A nanobody against a CBS domain-containing protein

The site on this Streptomycetaceae protein poses a problem of mixed chemistry. Nonpolar side chains lie among acidic and basic ones, and exposed backbone offers hydrogen bonds, so a binder must cover greasy surface without stranding polar groups. All structures and binding effects described here are predicted by computation, not measured in a laboratory.

The target sequence is MNAHVESPPKVGEVMHGPVVSVAADDSLWTAMDVMLGRGLRHLAVVRGETVQGVLADRELAAVWAMNPLGLKNVRAADALAPNQTFIGPEVDVVAAALRMRAAGADAFVVVDEARRPLGIVTDHDLLGVLAGLLGGEGEGVGAPAPRYHGAGHPTLLPD

The starting nanobody is QVQLQESGGGLVQAGGSLRLSCAASGQTSGVYAMGWFRQAPGKEREFVALIRLSSGTAYYADSVQGRFTISRDNAETTVYLQMNSLKPEDTAVYYCAAIQSTRGRYITTEMYWGQGTQVTVSS

The predicted pose of the binder on its target:
């Protein structure tokens, strides 16, 4: 006998864009230039079109702090954390949050079956969704939605 | 960049069906997934369905699984949403979305939106 419980949303339902990618063989200097130029805290790292993982500003900062020349000499793929930082859109947000915690990551690239990017989710996004599920929030219900799903904060004011 | 035009919205009674269409035009190179989101008054825009154009692999929100079907034409420039067993809760503006990768100094993958088409399900 199966008990029916409402499932949490799937990451495909909460993901947002854009996903900006650098090549696996790009230097961390290139990655930093892209992050700063686009005002981003995260980049996808790809080989061809296949996501290898997420590179965060904190990894760049750590490399720079240890060895400033490292930004030019370390490749994006070699700076990725050892744990997987991509996820399928069918995984629910609870499972995604647990994986993020286990990986020590603050973002995952959401990928299709060929590991091409569909979107990105951050720990902040998941925290907001989970808080809504547990506490209910009037502001989330009554607030104007952003123009694009998942690209903005769920509680953002209208553009 | 890609431009999207939805059609097929309207008024329908609960239990009825509608078929939405979305045509992609303009710069369609690099579009590899298309789909539908919806926004009811006073609510956040929510995912409905997404299809990978090359494989036909589809993803659905739990709320529409089994009732809605997303499909694509052979040219992979138009997607359809067949909405069956419609409920008043399905009332929303339905937005077509396309996921497009473009290559410049770096690869950007973005979701682009149509203008929306109203679906109203009366009880």
């Amino acid at each position: 006998m199966n008990a029916h419980v409402e499932s949490p949303p799937k990451v495909g339902e909460v993901m947002h864009g854009p996903v900006v990618s650098v090549a696996a063989d790009d230097s961390l200097w290139t990655a930093m230039d892209v992050m700063l130029g686009r005002g981003l805290r995260h980049l996808a790292v790809v080989r061809g079109e296949t996501v290898q993982g997420v590179l965060a500003d904190r990894e760049l900062a750590a490399v720079w702090a240890m060895n400033p020349l490292g930004l030019k000499n370390v490749r994006a793929a070699d700076a990725l954390a050892p744990n997987q930082t991509f996820i399928g859109p069918e995984v629910d947000v609870v499972a995604a949050a647990l994986r993020m915690r286990a990986a020590g990551a603050d973002a995952f690239v959401v990928v299709d079956e060929a590991r091409r990017p569909l979107g990105i989710v951050t720990d902040h996004d998941l925290l907001g969704v989970l808080a809504g599920l547990l506490g209910g929030e009037g502001e989330g219900v009554g607030a104007p939605a952003p123009r694009y799903h998942g690209a903005g904060h769920p509680t953002l004011l209208p553009d | 960049q890609v431009q999207l035009q939805e059609s097929g919205g309207g008024l329908v009674q609960a239990g009825g069906s509608l078929r939405l269409s979305c045509a992609a035009s303009g710069q369609t190179s690099g579009v590899y997934a298309m789909g539908w989101f919806r926004q009811a008054p006073g609510k956040e825009r929510e995912f409905v369905a997404l299809i990978r154009l090359s494989s036909g692999t589809a993803y659905y929100a739990d709320s529409v699984q089994g009732r809605f079907t997303i499909s694509r034409d052979n040219a992979e420039t138009t997607v359809y949403l067949q909405m069956n067993s419609l409920k008043p809760e399905d009332t929303a503006v339905y937005y077509c979305a396309a996921i497009q990768s473009t290559r410049g100094r770096y690869i950007t993958t973005e979701m682009y939106w149509g203008q929306g088409t109203q679906v109203t399900v009366s009880s």

Numbering runs sequentially along each chain, without an antibody numbering scheme. The nanobody's CDR3 loop forms backbone hydrogen bonds with target Val19 and Ser21, while CDR2 faces target Asp112 and Glu113. Every replacement is made in the binder and compared with the parent, the best design so far.

The first trial changes tyrosine 106 to phenylalanine and glutamate 110 to aspartate. Modelled with the target, the variant appears a much weaker binder. In the parent, Tyr106 rests against target Val20, Val34 and Arg38 and hydrogen-bonds to that arginine, while Glu110 touches target Pro18. The lost hydroxyl or the shorter acid could be responsible, but no reliable pose emerges to tell them apart.

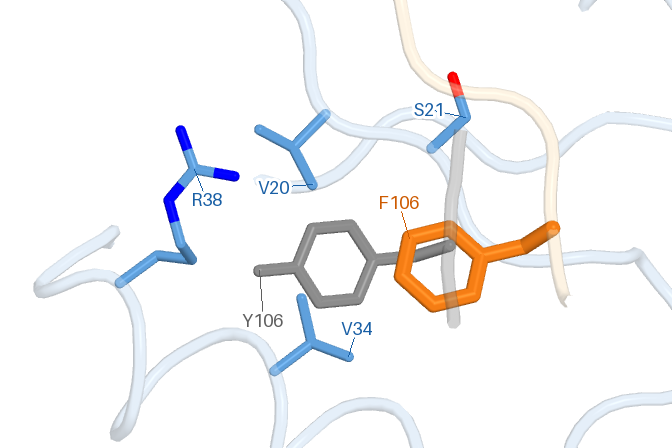
Tyrosine 106 to phenylalanine, overlaid on the parent's pose near Val20, Val34 and Arg38, with the old side chain gray, the new one orange and target residues blue. Throughout, dashed lines are the polar contacts of just the one model drawn; only those that persist from model to model count as bonds in the text.

With arginine 52 changed to threonine, alanine 58 to proline and threonine 109 to valine, the target is predicted to be engaged far less well. The parent's Arg52 forms salt bridges with target Asp112 and Glu113, Ala58 has no lasting contact, and Thr109 bonds through its backbone to target Val19 and packs against Pro117. The variant has no dependable pose, and the cause remains open.

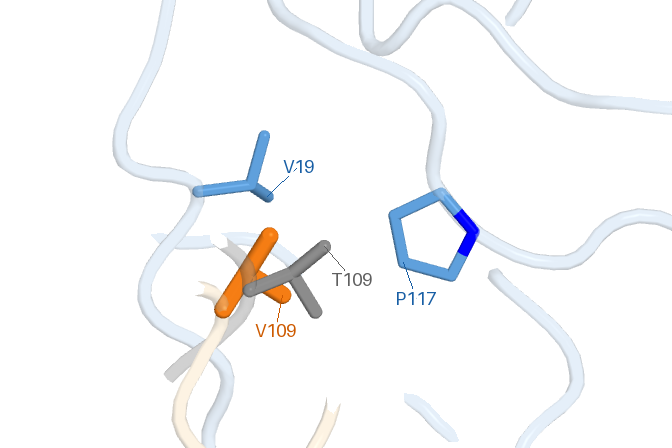
Threonine 109 to valine, overlaid on the parent's pose beside target Val19 and Pro117.

Relative to the parent, a variant changing serine 55 to tyrosine, tyrosine 106 to phenylalanine and threonine 108 to aspartate is expected to bind far worse. Its placement is uncertain. The parent's hydrogen bonds from Ser55 to target Glu113 and from Tyr106 to target Arg38 are both at risk, and a charge arrives where Thr108 only grazes target residues 18 to 20 and Arg38.

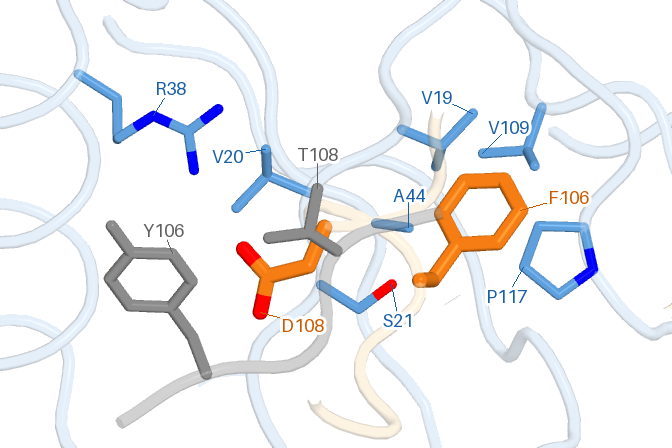
Tyrosine 106 to phenylalanine and threonine 108 to aspartate, overlaid on the parent's pose near target Val19, Val20 and Arg38.

The next trial changes arginine 52 to valine, threonine 102 to arginine and threonine 108 to valine. Predicted affinity improves, and this variant becomes the parent. Val52 still packs against target Asp112 and Glu113, so the salt bridges appear dispensable. Position 102 remains without steady contact and 108 still only grazes the target. As the pose shifts, binder Met111 gains target Tyr148 and binder Trp113 gains Gly150, while Glu110 loosens from Pro18. No single replacement can be credited.

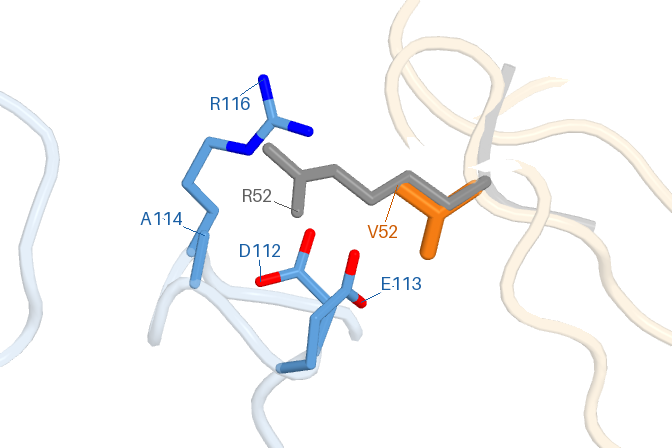
Arginine 52 to valine beside target Asp112, Glu113 and Arg116.

Changing tyrosine 32 to valine, tyrosine 106 to leucine and glutamate 110 to tyrosine gives a much lower computed affinity. In the parent, Tyr32 of CDR1 lies against target Arg116 and Pro117 and hydrogen-bonds to the proline's backbone, Tyr106 covers its valine and arginine patch, and Glu110 hardly reaches Pro18. Losing two contacting rings is a plausible cause, though there is no trustworthy pose to confirm it.

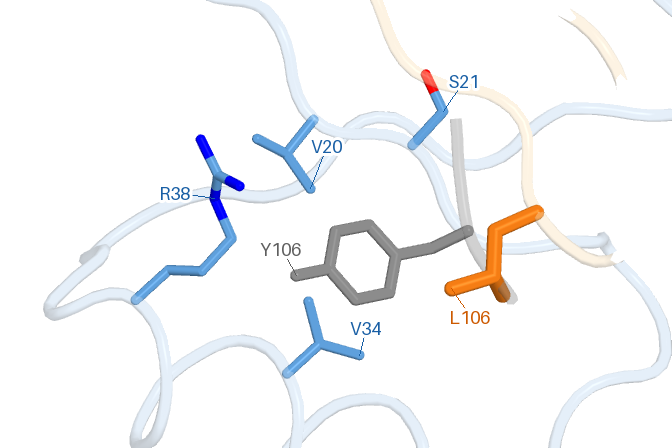
Tyrosine 106 to leucine, overlaid on the parent's pose near target Val20, Val34 and Arg38.

The variant changing tyrosine 112 to tryptophan is judged by the modelling to bind worse. Tyr112 only brushes target Ala151, and the larger ring finds no steady partner. The pose moves, binder Met111 and Trp113 lose their packing on target Tyr148 and Gly150, and binder Glu46 approaches the like charge of target Glu13. The cost therefore seems indirect.

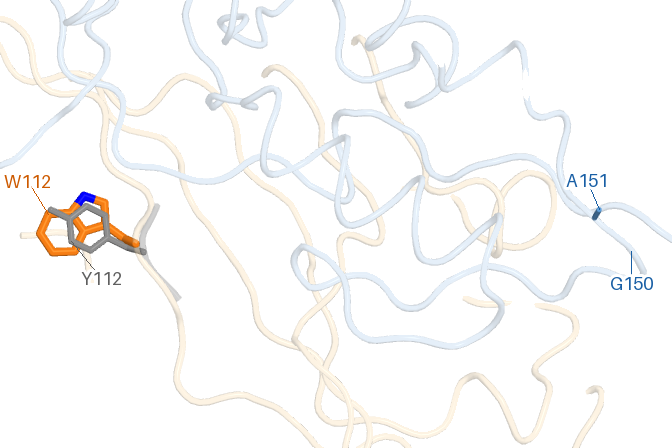
Tyrosine 112 to tryptophan near target Gly150 and Ala151.

Modelled with the target, the variant changing isoleucine 107 to tryptophan seems a far weaker binder. Ile107 pairs backbone to backbone with target Ser21, and with tryptophan no convincing pose is found. That bond needs no particular side chain, but a bulky indole may keep the backbones from aligning.

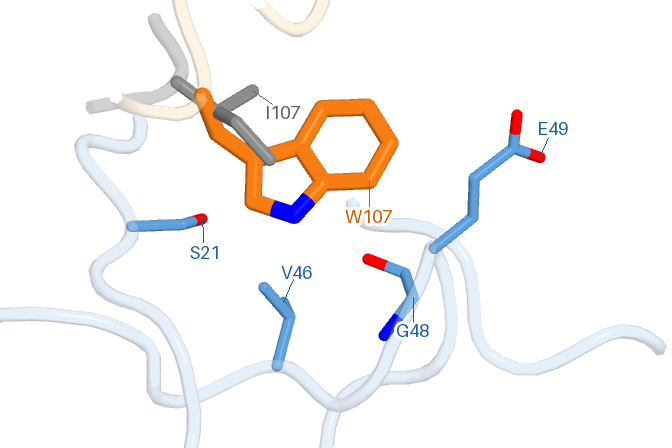
Isoleucine 107 to tryptophan, overlaid on the parent's pose near target Ser21, Val46 and Glu49.

With serine 54 changed to asparagine, isoleucine 99 to methionine and threonine 109 to tyrosine, predicted engagement is much poorer. In the parent, Ser54 hydrogen-bonds to target Arg116, Ile99 packs against Leu118, and Thr109 meets Val19 and Pro117. Three contacts are altered at once, and the complex cannot be placed reliably.

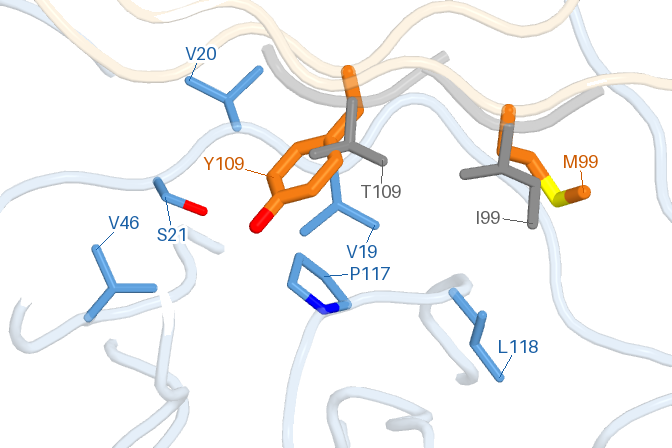
Threonine 109 to tyrosine and isoleucine 99 to methionine, overlaid on the parent's pose near target Val19, Pro117 and Leu118.

Relative to the parent, changing threonine 109 to tyrosine alone is expected to weaken binding greatly. Again no reliable pose results, so this replacement could account for the preceding outcome by itself. Compact threonine may suit the spot between target Val19 and Pro117 better than a ring does.

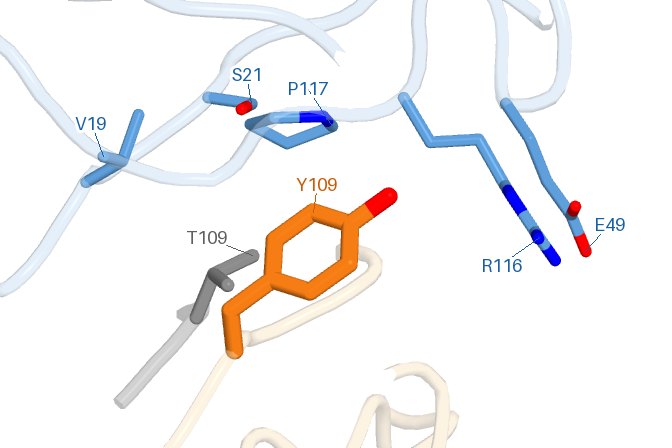
Threonine 109 to tyrosine, overlaid on the parent's pose near target Val19, Ser21 and Pro117.

Another trial changes methionine 111 to tryptophan. Predicted affinity rises, and the replacement is carried forward. Met111 touches target Tyr148, whereas Trp111, in a shifted pose, packs against Met15 and Leu118 and hydrogen-bonds to the Leu118 backbone. An indole offers both a broad nonpolar face and a hydrogen-bond donor, which apparently outweighs binder Trp113 losing target Tyr148 and Gly150.

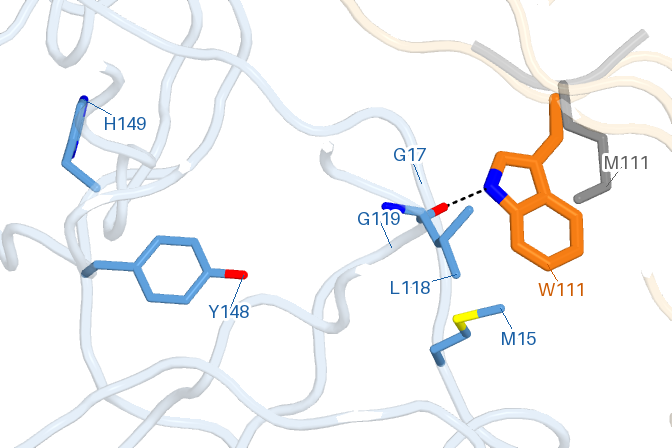
Methionine 111 to tryptophan among target Met15, Leu118 and Tyr148.

Changing serine 55 to lysine and tyrosine 59 to asparagine lowers the computed affinity. Both original residues hydrogen-bond to target Glu113, and Tyr59 also packs against Pro89. Lys55 finds no steady contact despite the nearby acids, and Asn59 only skims Pro89 and Glu90. Binder Val108 gains target Val20, but binder Val52 loses Glu113. A weaker CDR2 grip is the likely explanation.

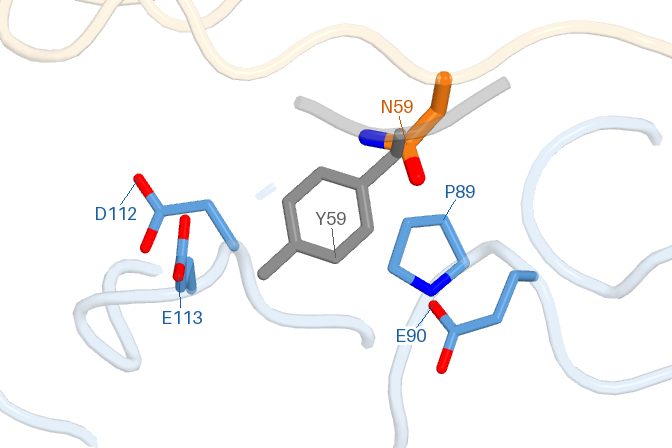
Tyrosine 59 to asparagine near target Pro89, Glu90 and Glu113.

The variant changing serine 54 to aspartate and tyrosine 59 to phenylalanine is judged a better binder in the modelling, and becomes the parent. Asp54 turns a hydrogen bond with target Arg116 into a salt bridge. Phe59 gives up the hydrogen bonds to Glu113 but, with the pose shifted, packs against both Pro89 and Glu90. Either the charge pairing or the broader packing may supply the gain.

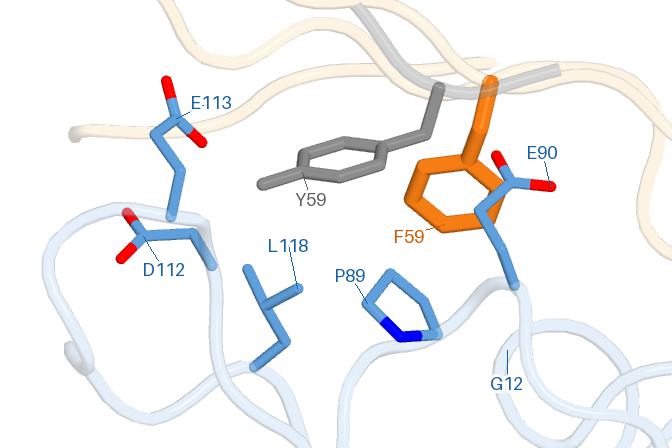
Tyrosine 59 to phenylalanine near target Pro89, Glu90 and Glu113.

Modelled in the complex, a variant changing phenylalanine 59 to tyrosine, isoleucine 99 to tyrosine and threonine 109 to tryptophan appears a far weaker binder. Tyr99 adds target Pro117 to its Leu118 contact, and Trp109 keeps the Val19 backbone bond while spreading onto Ser21, Val46 and Glu49. However, the pose shifts, Tyr59 loses target Glu90 and binder Trp111 loses Met15. With so much packing gained, the contacts do not readily explain the size of the decline.

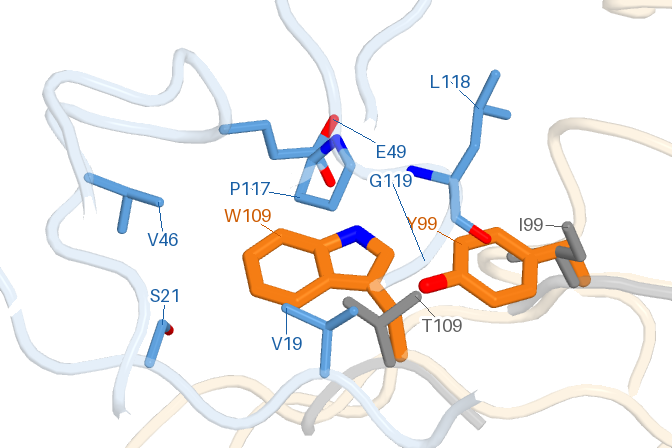
Threonine 109 to tryptophan and isoleucine 99 to tyrosine near target Val19, Val46, Pro117 and Leu118.

With tyrosine 106 changed to asparagine, the target is predicted to be held far less well. The pose shifts, and Asn106 keeps none of the contacts with target Val20, Val34 and Arg38. A short amide presumably cannot replace a ring that covers nonpolar surface while reaching the arginine.

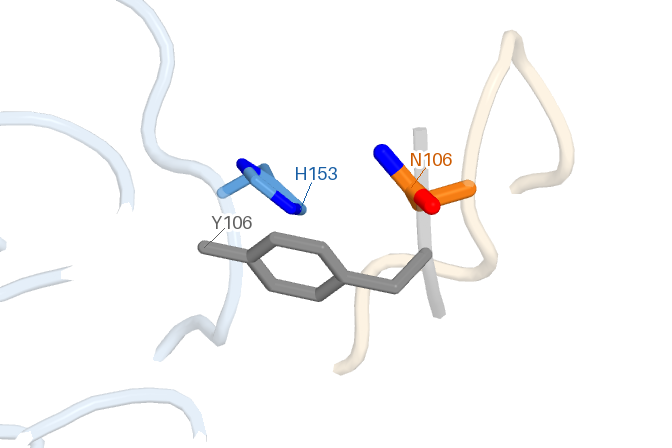
Tyrosine 106 to asparagine, with the parent overlaid on the new pose and target His153 drawn.

Relative to the parent, a variant changing aspartate 54 to lysine, arginine 105 to glycine and isoleucine 107 to leucine is expected to bind much worse. Lys54 would put a like charge beside target Arg116. Arg105 has no steady contact to lose, although glycine may loosen the loop, and leucine alters the residue paired with target Ser21. Without a dependable pose, these possibilities cannot be separated.

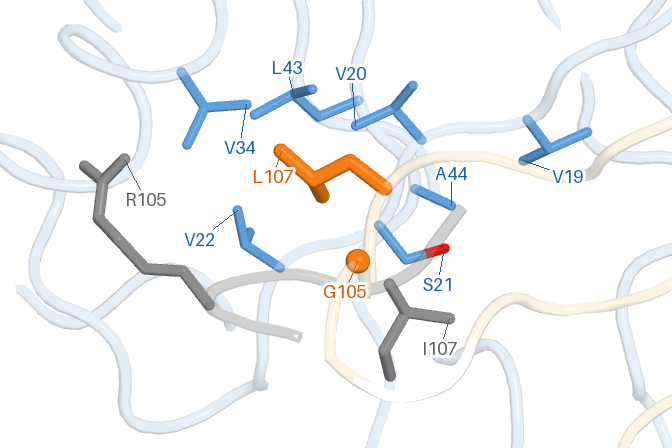
Isoleucine 107 to leucine and arginine 105 to glycine, overlaid on the parent's pose near target Val20, Ser21 and Val34.

The best design carries Val52, Asp54, Phe59, Arg102, Val108 and Trp111. It is predicted to bind far better than the starting nanobody, and its interface is modelled with confidence.

Its sequence is QVQLQESGGGLVQAGGSLRLSCAASGQTSGVYAMGWFRQAPGKEREFVALIVLDSGTAFYADSVQGRFTISRDNAETTVYLQMNSLKPEDTAVYYCAAIQSRRGRYIVTEWYWGQGTQVTVSS

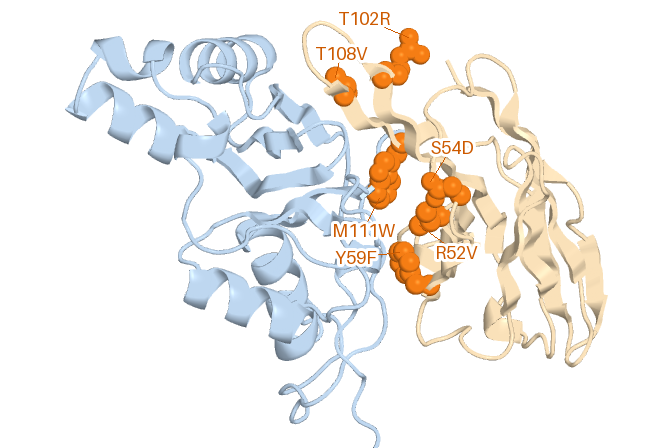
The final complex, with the target pale blue, the binder pale orange and side chains that differ from the start as orange spheres.

The predictions favor a CDR3 that pairs with the backbone of target Val19 and Ser21 through binder Thr109 and Ile107, with Tyr106 covering target Val20, Val34 and Arg38 and Trp111 meeting Met15 and Leu118. Binder Tyr32, Leu50 and Ile99 complete the packing on target residues 116 to 118. In CDR2, the favored combination has an acid at 54 facing target Arg116, a ring at 59 against Pro89, and small hydroxyl side chains at 55 and 57 for Glu113. In the framework, binder Phe47 meets target Glu13 and Asp62 pairs with Lys10. The predictions argue against shortening Tyr106, putting large rings at 107 or 109 and enlarging Tyr112, and, less directly, against lysine at 54 or 55.